Interviewer: Which surface of the target does this nanobody cover?

Designer: Mainly helices and adjoining loops on a DUF5615 domain-containing protein from the Parcubacteria group. Every structure and binding outcome discussed here is computed rather than measured.

Interviewer: The target sequence is: MIAIIDEDLPRKLGGSLKKLGWGIKDVRDFGLGGKPDKEIISFAKECKAVLFSSDKDFANISKYPPKDYYGIVILDFPNEVSTDFIMEETERDLVKISPEDFKGNLIIIEPGKIRIRK

The starting nanobody, our first parent, is: DVQLVESGGGLVQAGGSLRVSCAASGRTSGTYYMGWFRQAPGKEREFVAAIYWSDGSTYYADSVKGRFTISRDSAKNTVYLQMNSLKPEDTAVYYCAARIGVYDDSGRLIDSSDYWGQGTQVTVSS

Modelled complex:
């Protein structure tokens, strides 16, 4: 499975996901930093990859119907939390998600909570 | 390729204990993590426990915390689930799951893949 890391997430998150066996494509490495959300999610679709972002615009199911994509994961954490906290919680939560539950779904990871919209 | 084989399932009375194991065989170098999911009749498959291969860190579903313990024998590519204080709600088919690296003919890591066992039935009678 490939993860597209949006620029609003810590670059270090890619290293954490690699430890879980994810292939990583950080948008900053593909000339997509600062591009509109539509270009970012289109890139994820082209790669048949799961999009990881903290931008809740990607959670708008009317604008980005989850069934059109290979998985949308929103990391919804307070701005005050550390990068290490985000990485640890995300690692912990990803192993709890069955691999087949990413494609076509919207997944929201919050402190202590995972929500999957199918 | 990789095969996961579960064993140790069975029938046990409520309050009892049971230990299930899962052995990974075949091309198993580069295991990222192994774990357990379960599926009761008419329900979706749910996460039970996982253990990271690199550092041995463990993770549990809230419903099993304090009752179940996951452990590993990395030399045998085997994971164990010790299930104590069993409840009728724990009745399910328990599936072993693993994420393992995929290597090309030259031995380079090129991808990872998710593998499932065939499942072992655990039945907890009241």
């Amino acid at each position: 499975m490939i993860a597209i890391i949006d620029e609003d997430l810590p670059r270090k998150l890619g290293g954490s996901l690699k430890k879980l066996g994810w292939g990583i494509k950080d948008v900053r490495d593909f000339g997509l930093g600062g591009k509109p959300d539509k270009e970012i999610i289109s890139f994820a679709k082209e790669c048949k990859a799961v999009l990881f972002s903290s931008d809740k615009d990607f959670a708008n199911i009317s604008k980005y119907p989850p069934k059109d994509y290979y998985g949308i994961v929103i990391l919804d954490f307070p701005n005050e939390v550390s990068t290490d906290f985000i990485m640890e919680e995300t690692e912990r939560d990803l192993v709890k998600i069955s691999p087949e539950d990413f494609k076509g779904n919207l997944i929201i990871i919050e402190p202590g909570k995972i929500r999957i919209r199918k | 390729d990789v095969q996961l084989v579960e064993s140790g399932g069975g029938l046990v009375q409520a309050g009892g204990s049971l230990r299930v194991s899962c052995a990974a065989s075949g091309r198993t170098s580069g295991t990222y993590y192994m774990g357990w999911f379960r599926q009761a009749p008419g329900k979706e498959r749910e996460f039970v426990a996982a253990i990271y291969w690199s550092d041995g860190s463990t993770y549990y579903a809230d419903s099993v915390k304090g009752r179940f313990t996951i452990s590993r024998d990395s030399a045998k590519n085997t994971v164990y689930l010790q299930m104590n204080s069993l409840k009728p709600e724990d009745t399910a088919v328990y599936y072993c799951a693993a994420r393992i690296g995929v290597y090309d003919d030259s031995g380079r890591l090129i991808d990872s893949s998710d593998y499932w066992g065939q499942g072992t039935q655990v039945t907890v009678s009241s």

Numbering runs sequentially along each chain, without an antibody scheme. In the binder's CDR3, Asp111 grazes target Met1. How does binding shift, if at all, with asparagine in place of Asp111?

Designer: Predicted binding shifts downward, so the parent stays. The mutant has no reliable pose, and so faint a contact doesn't explain the loss.

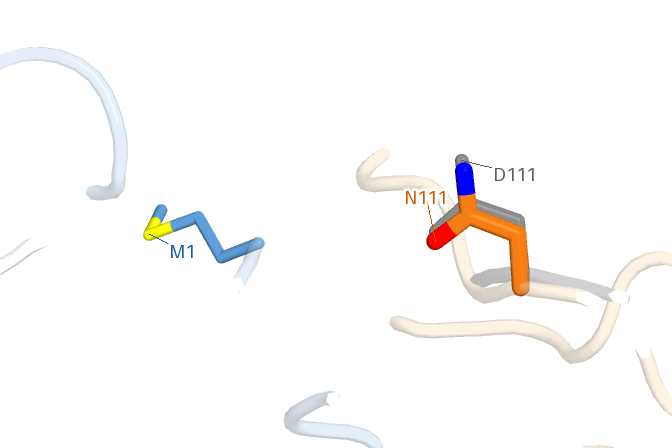
Asparagine in place of Asp111 near target Met1, with the old side chain gray, the new one orange and target residues blue. Only one of the repeated predictions is pictured each time, with dashes for its possible hydrogen bonds; only those that persist from model to model count as bonds in the text.

Interviewer: Tyr52 in CDR2 rests against target Leu20 and Val95 and hydrogen-bonds to the backbone of target Glu91. Estimate whether tryptophan in place of Tyr52 improves, impairs or maintains binding.

Designer: It likely impairs it severely. No dependable pose emerges, perhaps because the double ring is too bulky here.

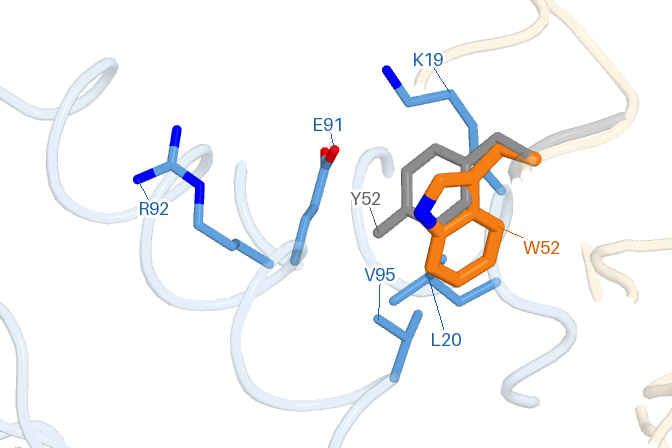
Tryptophan in place of Tyr52, overlaid on the parent's pose beside target Leu20, Glu91 and Val95.

Interviewer: Consider serine in place of Arg99, a CDR3 residue that hydrogen-bonds to the target's Leu20 backbone and touches its Gly21. Does that raise, lower or preserve binding?

Designer: It lowers predicted binding sharply, and the binder's placement becomes uncertain. Serine is probably too short to reach that backbone.

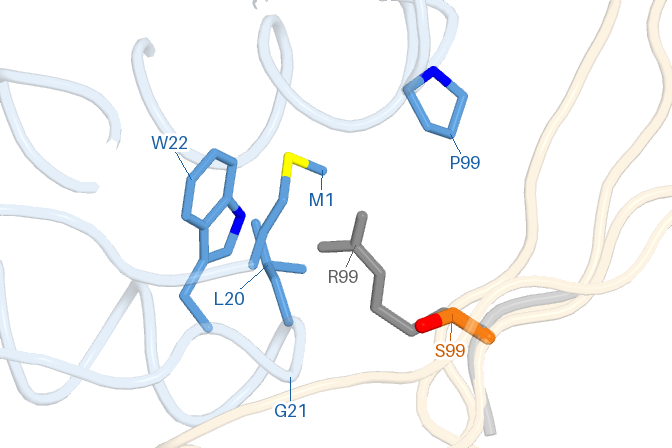
Serine in place of Arg99, overlaid near target Leu20 and Gly21.

Interviewer: Ala50 in CDR2 sits against target Val95. How does binding shift with methionine in place of Ala50?

Designer: Far downward in the prediction, with no convincing pose. There may be room for little more than a methyl group.

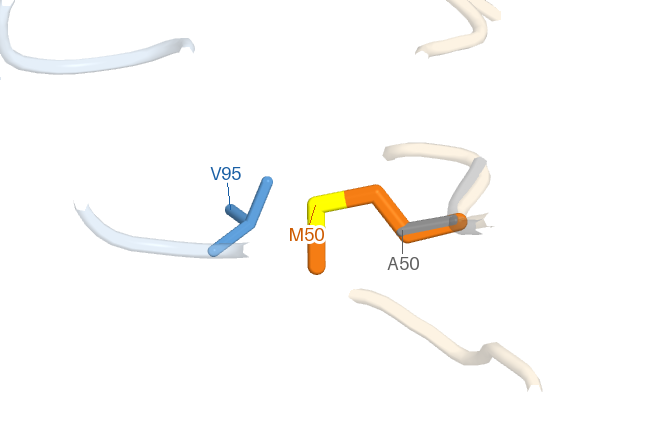
Methionine in place of Ala50, overlaid beside target Val95.

Interviewer: Tyr59 in CDR2 lies against target Arg92 and Val95. What is your estimate for tryptophan in place of Tyr59?

Designer: It likely impairs binding badly. No trustworthy pose is available, but the larger ring may fit this helix poorly.

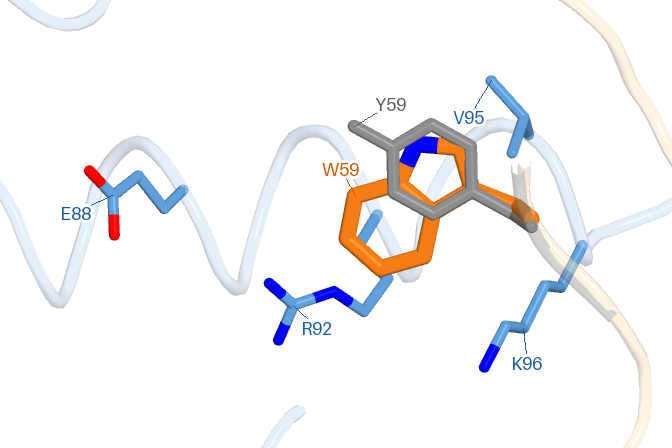
Tryptophan in place of Tyr59, overlaid near target Arg92 and Val95.

Interviewer: Consider aspartate in place of Tyr32, which covers target Lys19, Leu20 and Gly21 from CDR1.

Designer: That greatly lowers computed binding and leaves the pose unresolved. Partly burying a negative charge here could be costly. The starting design remains the parent.

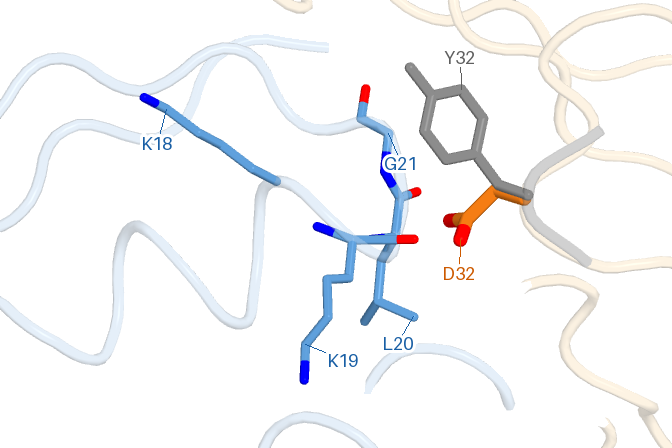
Aspartate in place of Tyr32, overlaid beside target Lys19, Leu20 and Gly21.

Interviewer: How does binding shift with threonine in place of Tyr52, the residue contacting target Leu20, Glu91 and Val95?

Designer: Predicted binding shifts far upward, and this mutant becomes the parent. Thr52 rests against target Lys19, binder Asp55 forms a salt bridge with that lysine, and binder Tyr59 gains packing and a hydrogen bond with target Glu91. In the framework, Phe37 loses target Ile97, and Glu44 loses its salt bridge to target Lys118. Removing the ring probably lets CDR2 settle closer, outweighing those losses.

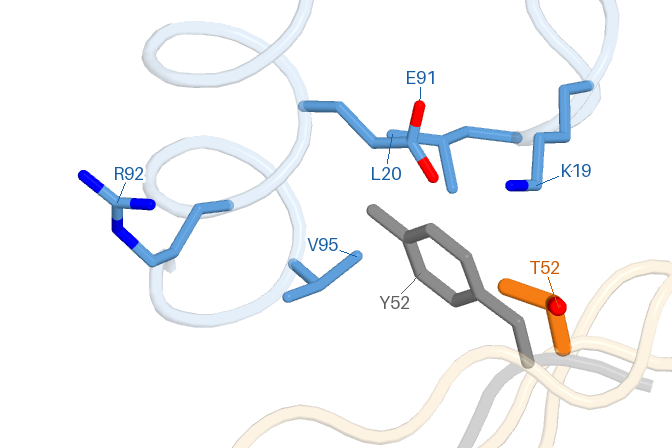
Threonine in place of Tyr52, with target Lys19, Leu20, Glu91 and Val95.

Interviewer: Binder Tyr59 now touches target Glu91, Arg92 and Val95, hydrogen-bonding to the glutamate. Estimate the effect of lysine in place of Tyr59.

Designer: It likely impairs binding heavily, and no clear pose results. Lysine could in principle pair with glutamate, but a flexible chain presumably cannot replace the ring's packing.

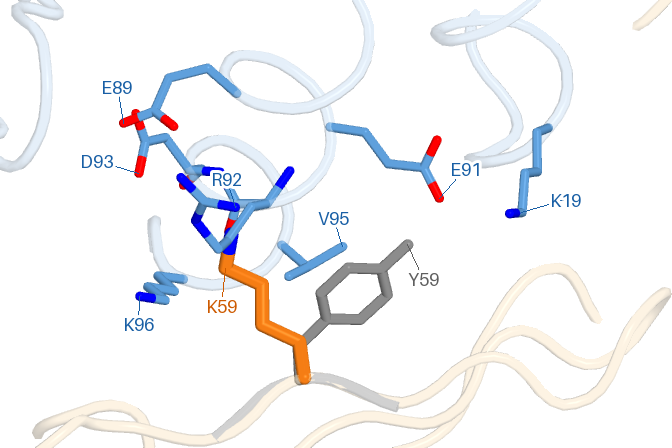
Lysine in place of Tyr59, overlaid near target Glu91, Arg92 and Val95.

Interviewer: With those same contacts in this parent, consider tryptophan in place of Tyr59.

Designer: It lowers modelled binding steeply. Tryptophan keeps target Arg92 and Val95 but loses Glu91. Binder Thr52 also leaves target Lys19, although binder Phe37 regains target Ile97. An aromatic ring alone seems insufficient without tyrosine's size and hydroxyl.

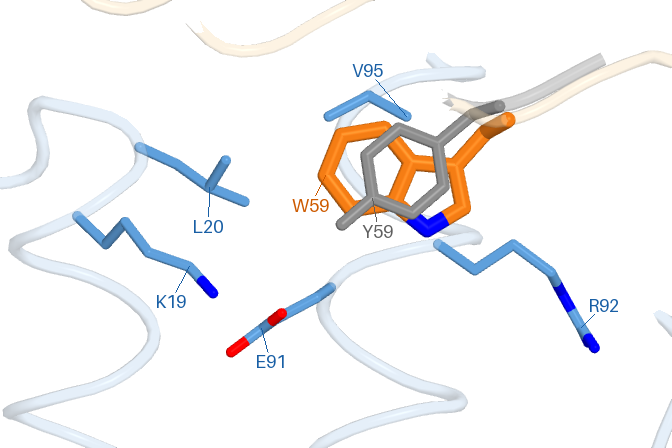
Tryptophan in place of Tyr59, with target Lys19, Glu91, Arg92 and Val95.

Interviewer: Binder Tyr32 currently touches target Leu20 and Gly21. How does binding shift with asparagine in place of Tyr32?

Designer: Upward, as predicted for this parent, and the substitution is carried forward with Thr52. Asn32 touches only target Gly21, but binder Tyr59, Arg99 and Leu109 gain contacts with target Leu20, Met1 and Lys18, respectively. A smaller residue may let its neighbours approach, provided it is neutral, judging by aspartate in the earlier parent.

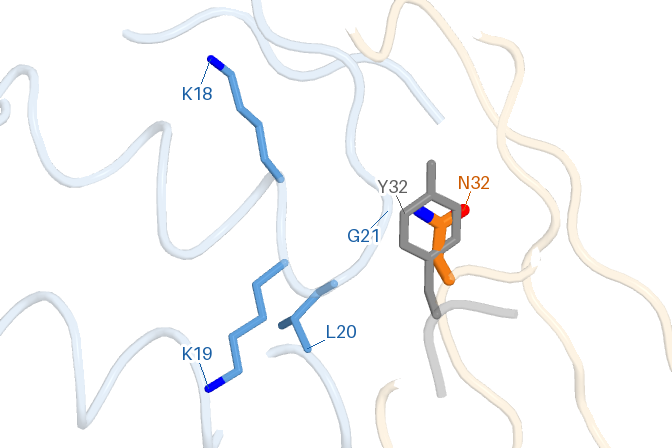
Asparagine in place of Tyr32, with target Lys18 through Gly21.

Interviewer: Binder Thr52 leans on target Lys19. What do you estimate for asparagine in place of Thr52?

Designer: It likely impairs binding greatly. Asparagine hydrogen-bonds to that lysine's backbone, but binder Tyr59 loses target Leu20 and Arg92. The new bond may hold CDR2 in a position that packs less well.

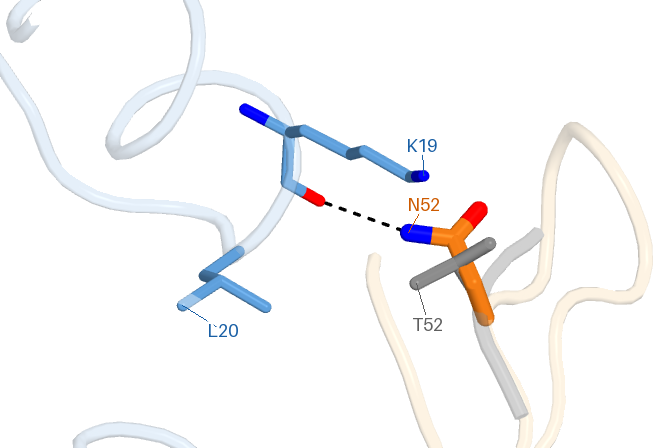
Asparagine in place of Thr52, with target Lys19 and Leu20.

Interviewer: Consider serine in place of Tyr33, a CDR1 residue lying against target Leu20.

Designer: It raises predicted binding, making this mutant the parent. Ser33 has no lasting target contact, and binder Arg99 loses target Met1, but binder Asn32 gains hydrogen bonds to the backbone of target Lys19 and Gly21. The benefit looks indirect, with the missing ring giving its neighbour room to bond.

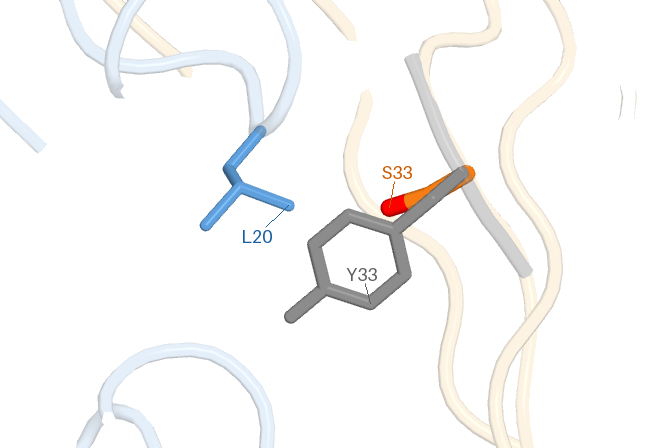
Serine in place of Tyr33, with target Leu20.

Interviewer: Binder Ala50 now only brushes target Val95. How does binding shift with leucine in place of Ala50?

Designer: Computed binding shifts far downward, without a reliable pose. As with methionine, crowding is plausible, since a light contact need not mean there is space to fill.

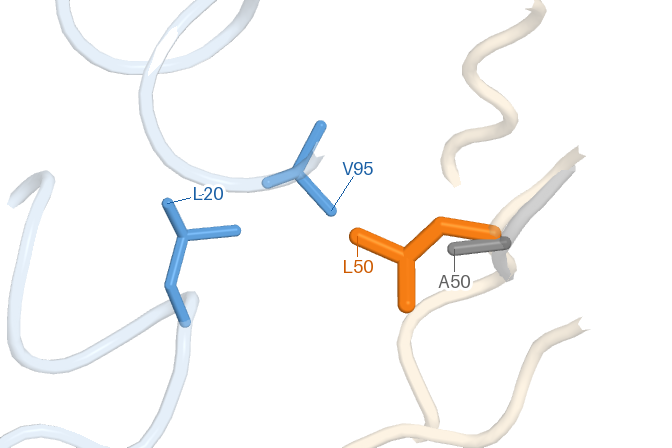
Leucine in place of Ala50, overlaid near target Leu20 and Val95.

Interviewer: Estimate the effect of serine in place of Thr52, which sits against target Lys19.

Designer: It likely impairs binding. Serine hardly reaches the lysine, suggesting that threonine's methyl group supplies useful packing and that smallness alone is not enough.

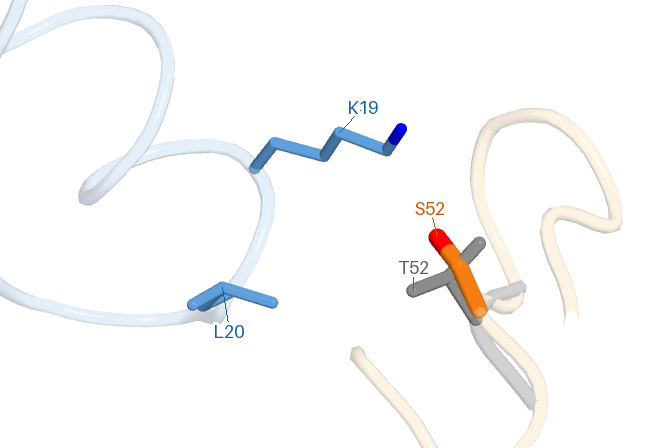
Serine in place of Thr52, with target Lys19 and Leu20.

Interviewer: Binder Arg99 still bonds to the target's Leu20 backbone and touches its Gly21. Consider tyrosine in place of Arg99.

Designer: It lowers expected binding drastically, and the pose is uncertain. Taken with serine, this suggests the site needs arginine's flexible reach and hydrogen-bond donors.

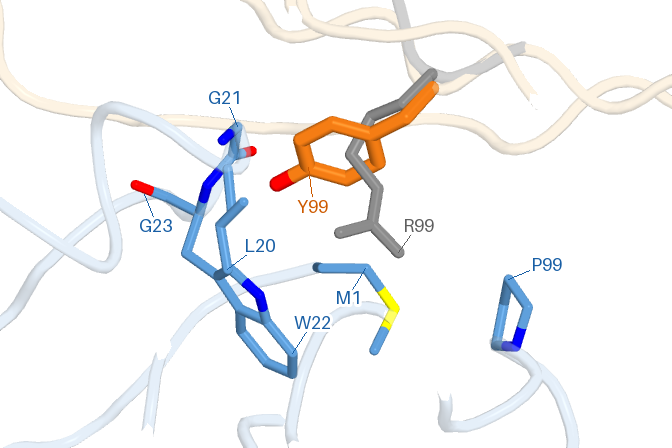
Tyrosine in place of Arg99, overlaid near target Leu20 and Gly21.

Interviewer: Leu109 in CDR3 nestles against target Lys18, Gly21 and Trp22. How does binding shift with phenylalanine in place of Leu109?

Designer: Far downward in the prediction. The ring contacts target Ile2 and Gly23 instead. Binder Asp55 and Arg99 gain some packing, but binder Asn32 loses both hydrogen bonds, and binder Asp111 loses one to the backbone of target Met1. The bulkier residue probably nudges the loops out of alignment.

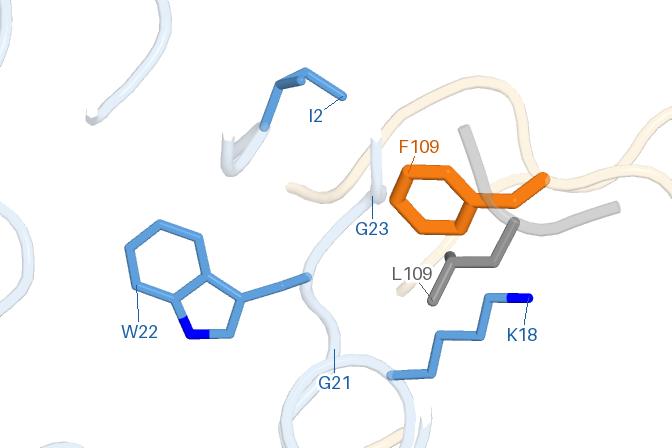
Phenylalanine in place of Leu109, with target Ile2, Lys18, Trp22 and Gly23.

Interviewer: Against that same patch of target Lys18, Gly21 and Trp22, estimate the effect of glutamine in place of Leu109.

Designer: It likely impairs binding severely. Glutamine trades leucine's packing for a hydrogen bond to the target's Gly21 backbone. Binder Asn32 loses both hydrogen bonds, and framework Arg45 loses its salt bridge to target Glu100. The patch seems to favor a nonpolar side chain of leucine's shape.

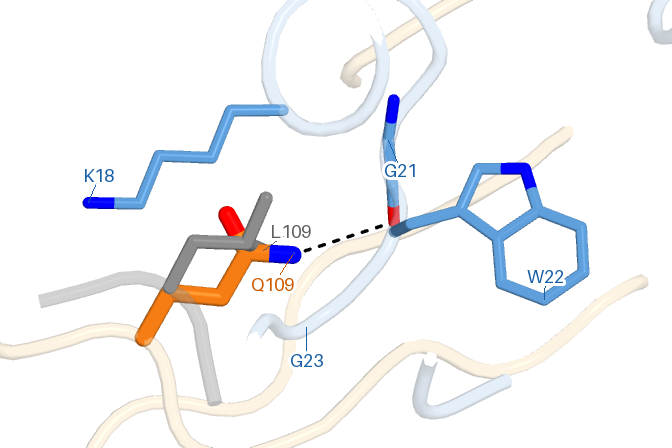
Glutamine in place of Leu109, with target Lys18, Gly21 and Trp22.

Interviewer: Binder Tyr59 now hydrogen-bonds to target Lys19 and Glu91 and lies against target Leu20, Glu91 and Val95. Consider glutamine in place of Tyr59.

Designer: It lowers predicted binding greatly, with no settled pose. An amide can form hydrogen bonds, but probably lacks the broad face needed to span both helices.

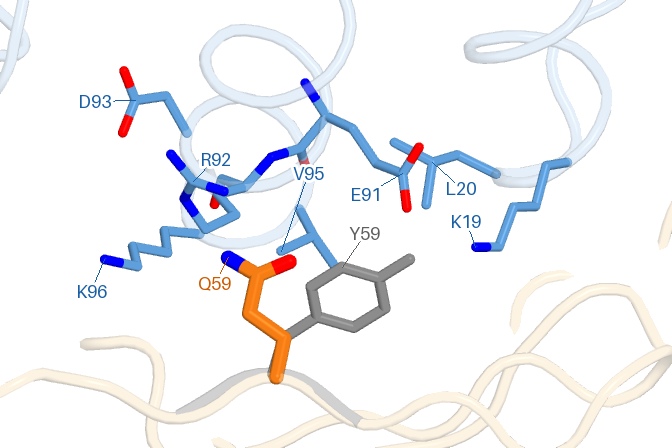
Glutamine in place of Tyr59, overlaid near target Lys19, Leu20, Glu91 and Val95.

Interviewer: Which design is best overall?

Designer: The one with threonine in place of Tyr52, asparagine in place of Tyr32 and serine in place of Tyr33. Its predicted binding is far better than the starting design's, and its interface is modelled with confidence.

Its sequence is: DVQLVESGGGLVQAGGSLRVSCAASGRTSGTNSMGWFRQAPGKEREFVAAITWSDGSTYYADSVKGRFTISRDSAKNTVYLQMNSLKPEDTAVYYCAARIGVYDDSGRLIDSSDYWGQGTQVTVSS

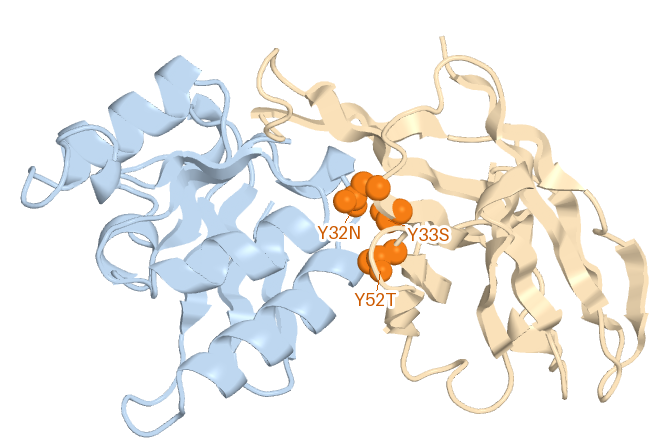
The final complex, with the target pale blue, the binder pale orange and the substituted side chains as orange spheres.

Interviewer: What does this target want from a binder?

Designer: The predictions favor hydrogen bonds to the exposed backbone of target Lys19, Leu20 and Gly21. The binder supplies these through a small neutral amide at 32, helped by serine at 33, and through arginine's long reach at 99. Nearby, leucine suits binder position 109, while binder Asp111 and Ser112 bond to the backbone of target Met1.

In CDR2, they favor surrounding target Lys19 with threonine packing at 52, a salt bridge from Asp55, and hydrogen bonds from Ser57 and Tyr59. That tyrosine also reaches target Glu91 and Val95, apparently needing both ring and hydroxyl. Framework Phe37, Phe47 and Trp116 cover the target from Val95 to Glu100, and framework Glu44 and Arg45 add salt bridges, though no mutant tests these.

The predictions argue against enlarging binder position 50, putting large rings or asparagine at 52, placing aspartate at 32, neutralizing Asp111, or replacing Tyr59, Arg99 or Leu109. They also disfavor a new hydrogen bond that comes at the cost of existing packing.